Biochemist: The target is a PB1 domain-containing protein from Pentapetalae, with this sequence: MEVKAIEVKKIIAICQSGGEFVTNKDGSLSYSGGEAFAIDIDQHTQLNDFKSEIAEMFDFSVDNMIIKYFLPGNKKTLITISKDKDLQRMVNFLGDSVTVDVFIMPEEAAARNVSNMPASRAGRLCRKQ

The starting design is a 63-residue minibinder: SNEFERIAEKIDDIADFFEHVVENAEGYNREDVKEFARKFFGLDSPRFDKVLDRIFDEVEARQ

The predicted pose of the binder on its target:
Amino acid sequence: MEVKAIEVKKIIAICQSGGEFVTNKDGSLSYSGGEAFAIDIDQHTQLNDFKSEIAEMFDFSVDNMIIKYFLPGNKKTLITISKDKDLQRMVNFLGDSVTVDVFIMPEEAAARNVSNMPASRAGRLCRKQ
Amino acid sequence: SNEFERIAEKIDDIADFFEHVVENAEGYNREDVKEFARKFFGLDSPRFDKVLDRIFDEVEARQ
């Protein structure tokens, strides 16, 4: 896949906050409520720059910001971005997709999200937080 | 031979990916994660299932 060989892969991050995850019958998650802003990112975007844009849009503190996205495919594996490499991985995992849903929450709300994970679809939980 | 070398090159990247999921996902189903890896790394054949499980086992053992 050398075709477009583009140095920059443009992605629109649909950044969402203030809502709640809702567990569907099949074990997948939907995000209900809250607000959303679109932020442009690419494979070179640094995490702190991304956080700064989010903080500006949502009037959030950068220090307590937790950022999550779904591993593409099935809305079941919710991954936390905690460093630059993680953001690069997200962009890479999107393949040809031009948008990604990203969920922004304070650290305390992120802990609540774990408790809402349906047990019936968890083949194995890695560890307690 | 090219295919074997391609797979060998991917083993480290696959292990890195599994480690990333194990460390940063709130919870995961191994089969869902393996399915993504098969598609993303171009290993969408039943013959890779055992090697993916072995890599996953090694990653989980390190945690």

Where do they meet?

Structural biologist: The target offers a strand edge at Leu78 to Thr80, a hydrophobic patch around Leu71, Pro72 and Phe93, and a helix bearing Asp86 and Arg89. The binder's first two helices and their connecting loop cover this site. All structures and binding outcomes here are computed estimates, not measurements.

Biochemist: What does Y28Q do? The binder's loop residue Tyr28 only grazes target Thr77.

Structural biologist: It ranks lower than the starting design. Gln28 grazes the same residue, while binder His20 loses a hydrogen bond to target Arg89. The ring may support the loop, but the contacts give no clear explanation.

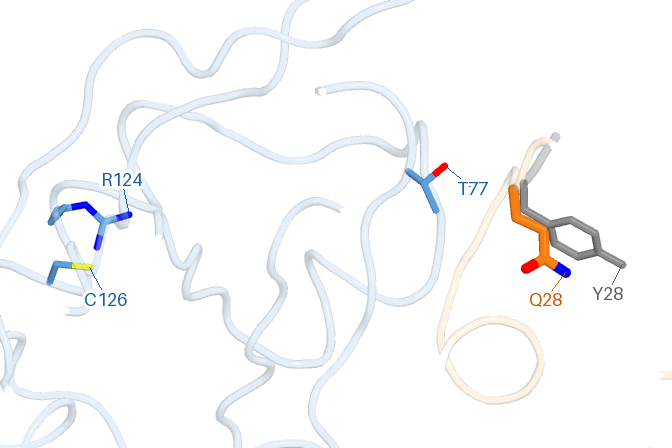
Y28Q near target Thr77, with the old side chain gray, the new one orange and target residues blue. Dashes in these pictures mark polar contacts in a single prediction; the text counts only contacts that most of the models share.

Biochemist: And E23R? Glu23, in the first helix, just brushes target Arg127.

Structural biologist: That is expected to reduce affinity sharply. Arg23 finds no stable partner, the binder shifts, and its His20 leaves target Phe93. A positive charge may be unwelcome near the target's Lys83 and Arg89.

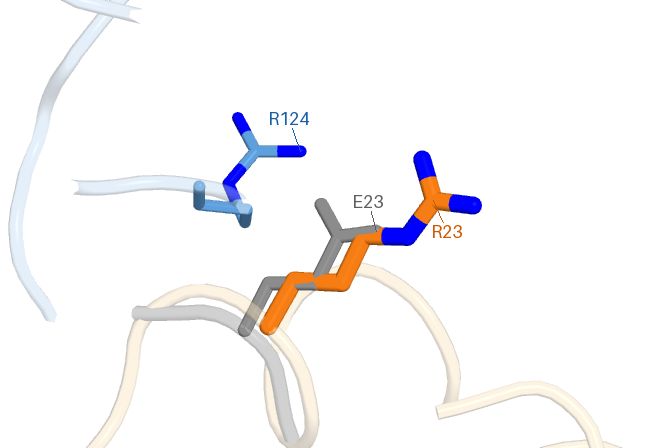
E23R with target Arg124.

Biochemist: Take E26D, G27A and F36Y together. In the loop, Glu26 forms a salt bridge with target Lys68 and a backbone hydrogen bond with Leu78, and Gly27 skims Thr77. Phe36, in the second helix, rests on target Leu71, Pro72 and Phe93.

Structural biologist: The variant ranks far lower, with no reliable placement on the target. A stiffer loop or a hydroxyl against the hydrophobic patch could be responsible, but the mutations cannot be separated.

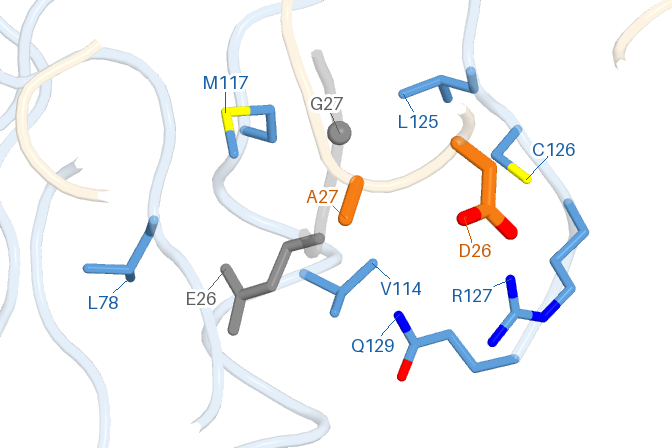
E26D and G27A with target Leu78 and nearby C-terminal residues.

Biochemist: What about E23L, at the glutamate that brushes target Arg127?

Structural biologist: It ranks about level, so the starting design remains the current lead. Leu23 makes no lasting contact. Losing the acid seems tolerable here, which points to arginine itself as the earlier problem. Binder His20 again loses its bond to target Arg89, so that bond appears dispensable.

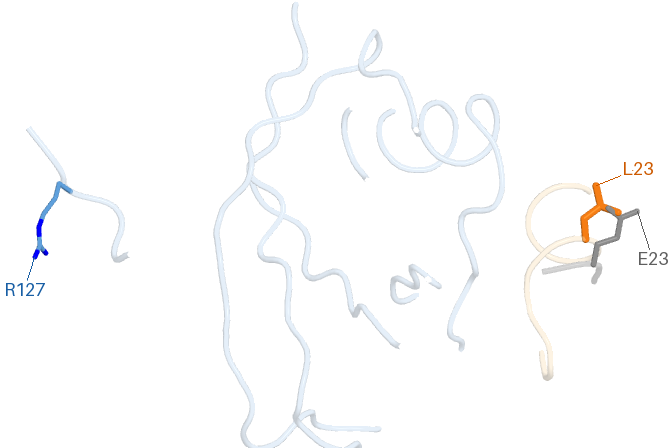
E23L beside target Arg127.

Biochemist: Consider D16T, E26D and Y28V. Asp16, in the first helix, pairs with target Arg89, Glu26 holds target Lys68 and Leu78, and Tyr28 grazes Thr77.

Structural biologist: This is inferior by the score. Asp26 keeps both interactions, but Thr16 hardly reaches target Arg89, Val28 has no regular partner, and binder His20 comes off target Phe93. The missing salt bridge is one plausible cost, the missing tyrosine another.

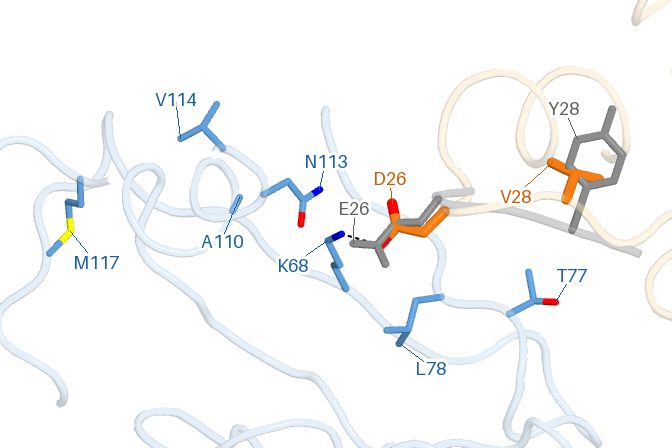
E26D and Y28V near target Lys68, Thr77 and Leu78.

Biochemist: And N29W, at a loop position with no consistent target contact?

Structural biologist: Predicted affinity is essentially unchanged, and the mutation is not kept. Trp29 only skims target Ser120 and Leu125, probably burying too little surface to matter.

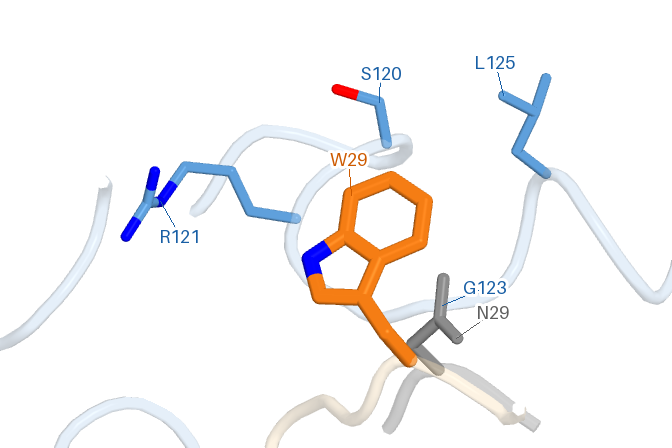
N29W near target Ser120 and Leu125.

Biochemist: How about D16E, A25L and Y28F? Asp16 pairs with target Arg89, the loop's Ala25 lightly touches target Thr77, Leu78 and Ile79, and Tyr28 grazes Thr77.

Structural biologist: They rank far below the current lead and yield no dependable pose. Leucine might crowd the target strand, though nothing isolates it.

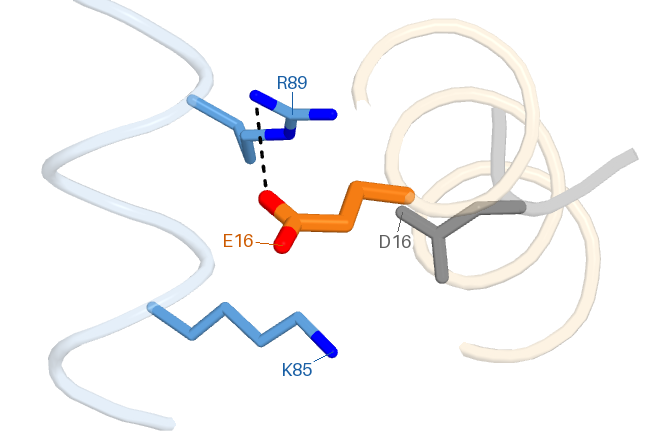
D16E with target Lys85 and Arg89.

Biochemist: Then K10A, G27N and N29D? Lys10, in the first helix, and Asn29 have no stable partners, while Gly27 skims target Thr77.

Structural biologist: The combination is greatly inferior by the score, and its placement is uncertain. The old contacts don't explain this. Altered loop shape or added net negative charge might.

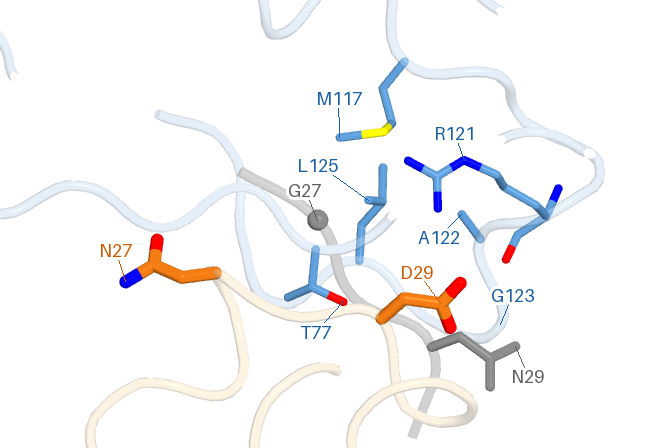
G27N and N29D near target Thr77 and Arg121.

Biochemist: What happens with N24G? Asn24 ends the first helix, with its backbone hydrogen-bonded to that of target Thr80.

Structural biologist: This is expected to enhance affinity, and it becomes the current lead. Gly24 keeps that bond and adds another from its backbone to Thr80. Binder Glu19 now pairs with target Arg89, and binder Glu23 with target Lys83, despite lying near the like-charged Asp86. Removing the side chain probably lets the helix settle closer to the strand.

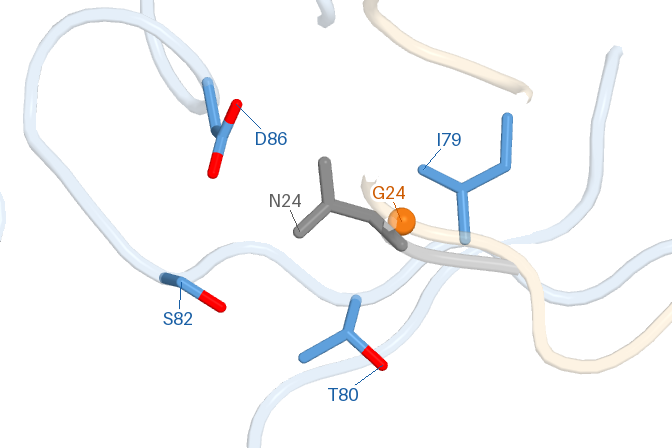
N24G beside target Ile79, Thr80, Ser82 and Asp86.

Biochemist: On that background, take H20Q, E23N and F41V. His20 hydrogen-bonds to target Tyr69 and nestles against Ile79, Asp86, Arg89 and Phe93. Glu23 bridges to target Lys83 and Arg89, and Phe41, in the second helix, brushes target Phe93.

Structural biologist: A large drop in affinity is predicted. Gln20 bonds to target Arg89 and the Thr80 backbone but leaves Tyr69 and Phe93, while Asn23 and Val41 lack steady contacts. The binder shifts, and its Gly24 loses the backbone pairing with target Thr80. The histidine ring may hold the helix in register, although all three mutations could contribute.

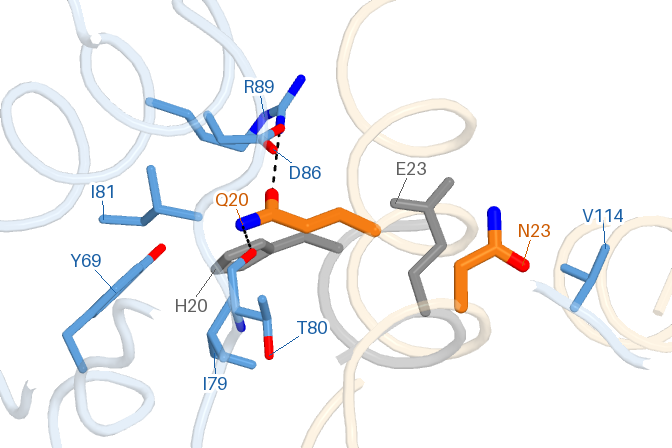
H20Q and E23N near target Tyr69, Ile79, Asp86 and Arg89.

Biochemist: What of F4E, F36A and F40I? Phe4, in the first helix, has no regular target contact. In the second, Phe36 covers target Leu71, Pro72 and Phe93, and Phe40 lies against target Asn92 and Phe93.

Structural biologist: The variant ranks higher, so all three carry forward in the current lead. Glu4 stays off the interface, Ala36 meets target Leu71, and Ile40 sits on Pro72 and Phe93. Binder Phe41 now also packs against target Phe93. Smaller hydrophobic side chains may fit this patch more snugly, but the credit belongs to the set.

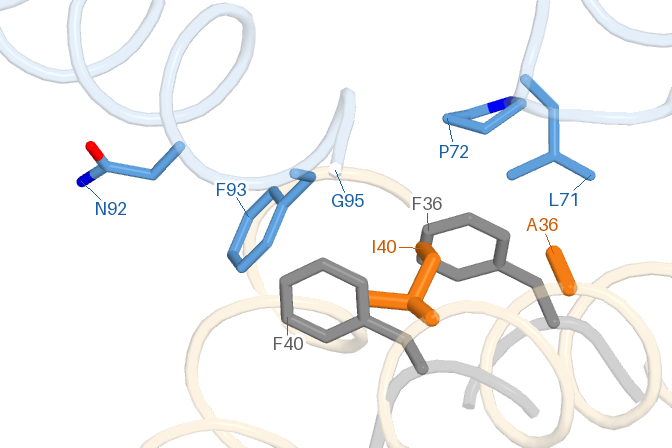
F36A and F40I against target Leu71, Pro72 and Phe93.

Biochemist: And F56L, in the third helix, away from the target?

Structural biologist: The rank hardly moves, and Phe56 stays. Leu56 is also off the interface and presumably serves the fold similarly.

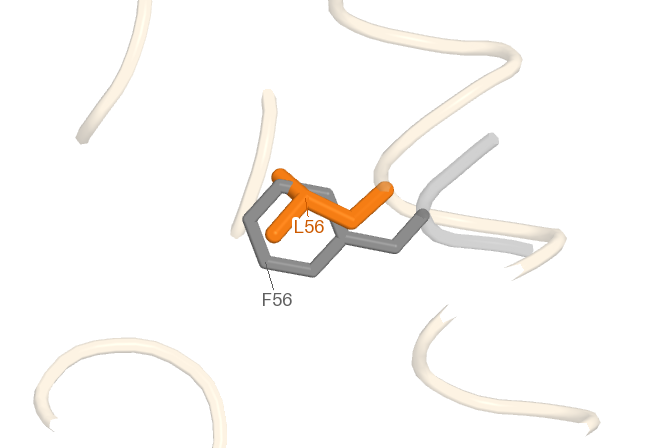
F56L, with no target residue close enough to draw.

Biochemist: What does I40K do, where isoleucine sits on target Pro72 and Phe93?

Structural biologist: It is expected to reduce affinity. Lys40 still lies against Phe93 and hydrogen-bonds to its backbone, but it leaves Pro72, and binder Phe41 loses its packing on target Phe93. The polar bond apparently cannot repay the lost hydrophobic contact.

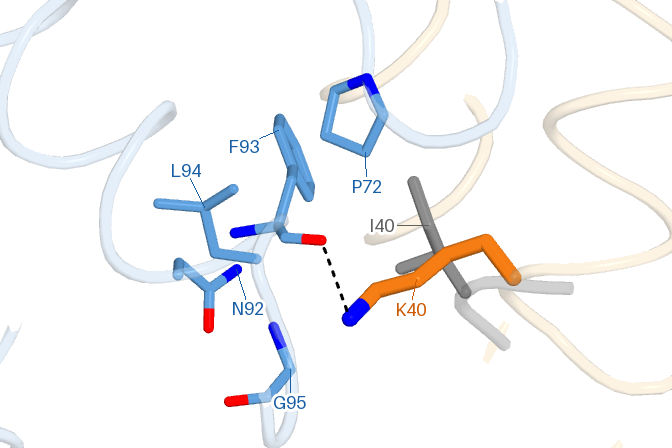
I40K near target Pro72 and Phe93.

Biochemist: Consider D16N, H20D and Y28Q. Asp16 pairs with target Arg89 and now touches Phe93. His20 lies among target Tyr69, Ile79, Asp86, Arg89 and Phe93, and Tyr28 grazes Thr77.

Structural biologist: This ranks much lower, with no trustworthy pose. Asp20 would replace a well-packed ring with an acid beside target Asp86, a likely penalty. However, Y28Q already ranks lower alone, and Asn16 removes a charge.

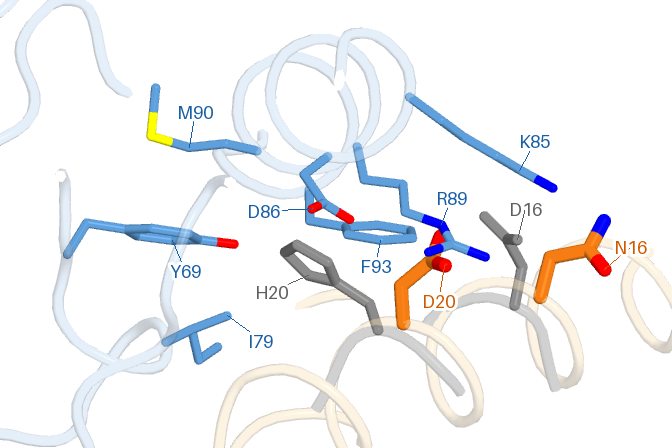
H20D and D16N near target Tyr69, Asp86, Arg89 and Phe93.

Biochemist: What about D16E alone, at that contact with target Arg89 and Phe93?

Structural biologist: It is equivalent by the score, so Asp16 stays. Glu16 retains both the salt bridge and the packing, suggesting that either acid serves. That shifts suspicion in the earlier D16E combination toward A25L or Y28F, though the background differs.

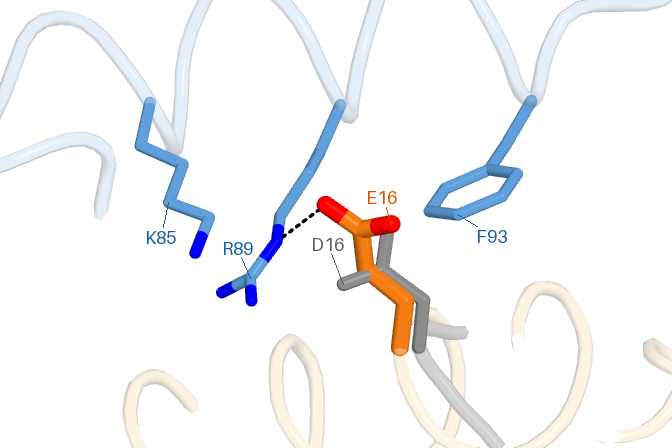
D16E beside target Lys85, Arg89 and Phe93.

Biochemist: And G27E, at the glycine that skims target Thr77?

Structural biologist: No real change in affinity is expected, and the current lead stands. Glu27 forms a salt bridge with target Arg121, perhaps too exposed to add much. Glycine does not seem essential here.

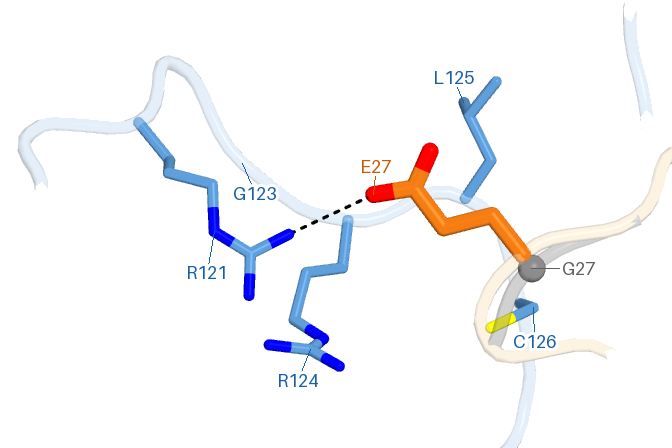
G27E near target Arg121 and Arg124.

Biochemist: Take D16N, V21I and Y28V. Asp16 contacts target Arg89 and Phe93, Val21 in the first helix lightly touches target Leu71 and Ile79, and Tyr28 grazes Thr77.

Structural biologist: The variant is far inferior by the score. Ile21 packs against target Leu71, but Asn16 has only a hydrogen bond to target Arg89, and Val28 has no steady partner. The lost charge and ring may outweigh the new packing, or isoleucine may itself fit poorly.

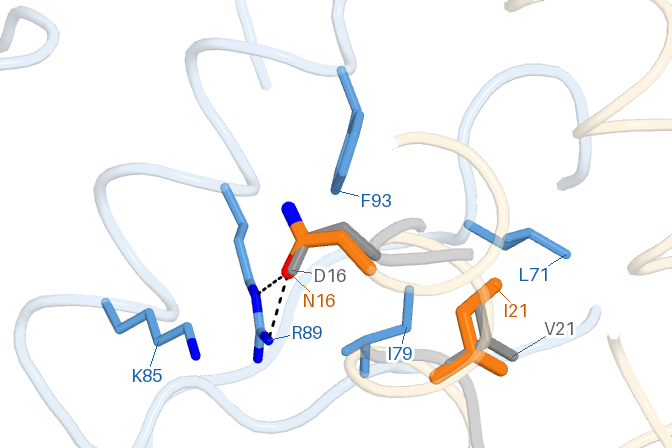
D16N and V21I near target Leu71, Ile79, Arg89 and Phe93.

Biochemist: What happens with G24I, where glycine pairs with the backbone of target Thr80?

Structural biologist: It ranks far lower, and no convincing complex emerges. A branched side chain probably blocks the approach to the strand, consistent with glycine outranking asparagine.

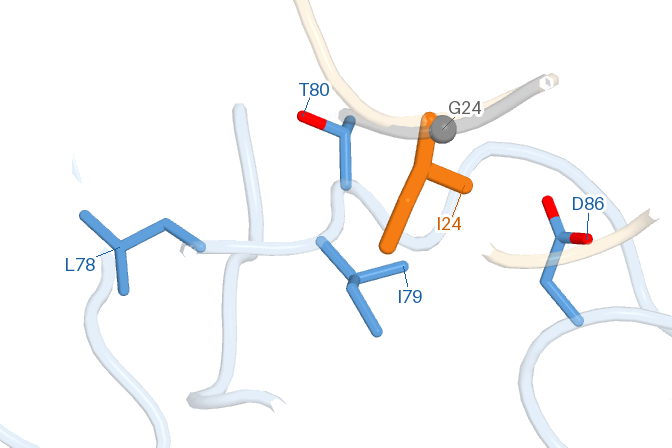
G24I beside target Leu78, Ile79, Thr80 and Asp86.

Biochemist: Which design is best overall?

Structural biologist: The one carrying F4E, N24G, F36A and F40I, which ranks above the start and has a confidently predicted interface: SNEEERIAEKIDDIADFFEHVVEGAEGYNREDVKEAARKIFGLDSPRFDKVLDRIFDEVEARQ

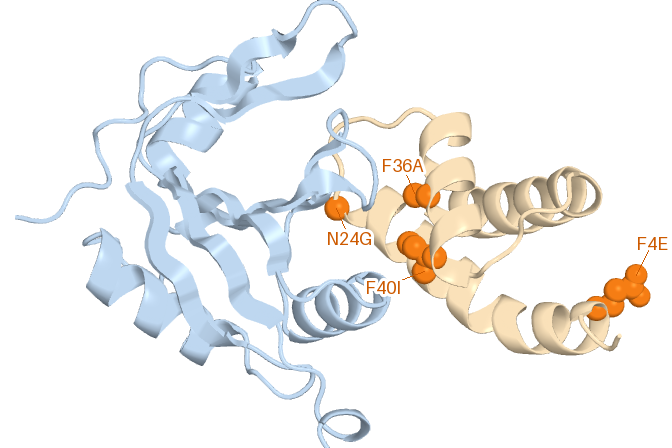
The final complex, with the target pale blue, the binder pale orange and side chains that differ from the start as orange spheres.

Biochemist: So what does this target want from a binder?

Structural biologist: The predictions favor glycine at binder position 24, pairing with the backbone of target Thr80, and His20 seated among target Tyr69, Ile79, Asp86, Arg89 and Phe93. They favor an acid at 16 which, with binder Glu19 and Glu23, meets target Arg89, while Glu23 also reaches target Lys83. The target's Leu71, Pro72 and Phe93 suit hydrophobic cover from binder Phe17, Ala36, Ile40 and Phe41.

They disfavor bulk at 24, arginine at 23 and lysine at 40. Replacing His20 or neutralizing Asp16 also looks costly, though that evidence comes only from combinations. Binder Tyr28 seems worth keeping despite its faint contact, since every variant lacking it ranks lower. New contacts with the target's C-terminal stretch bring no predicted gain.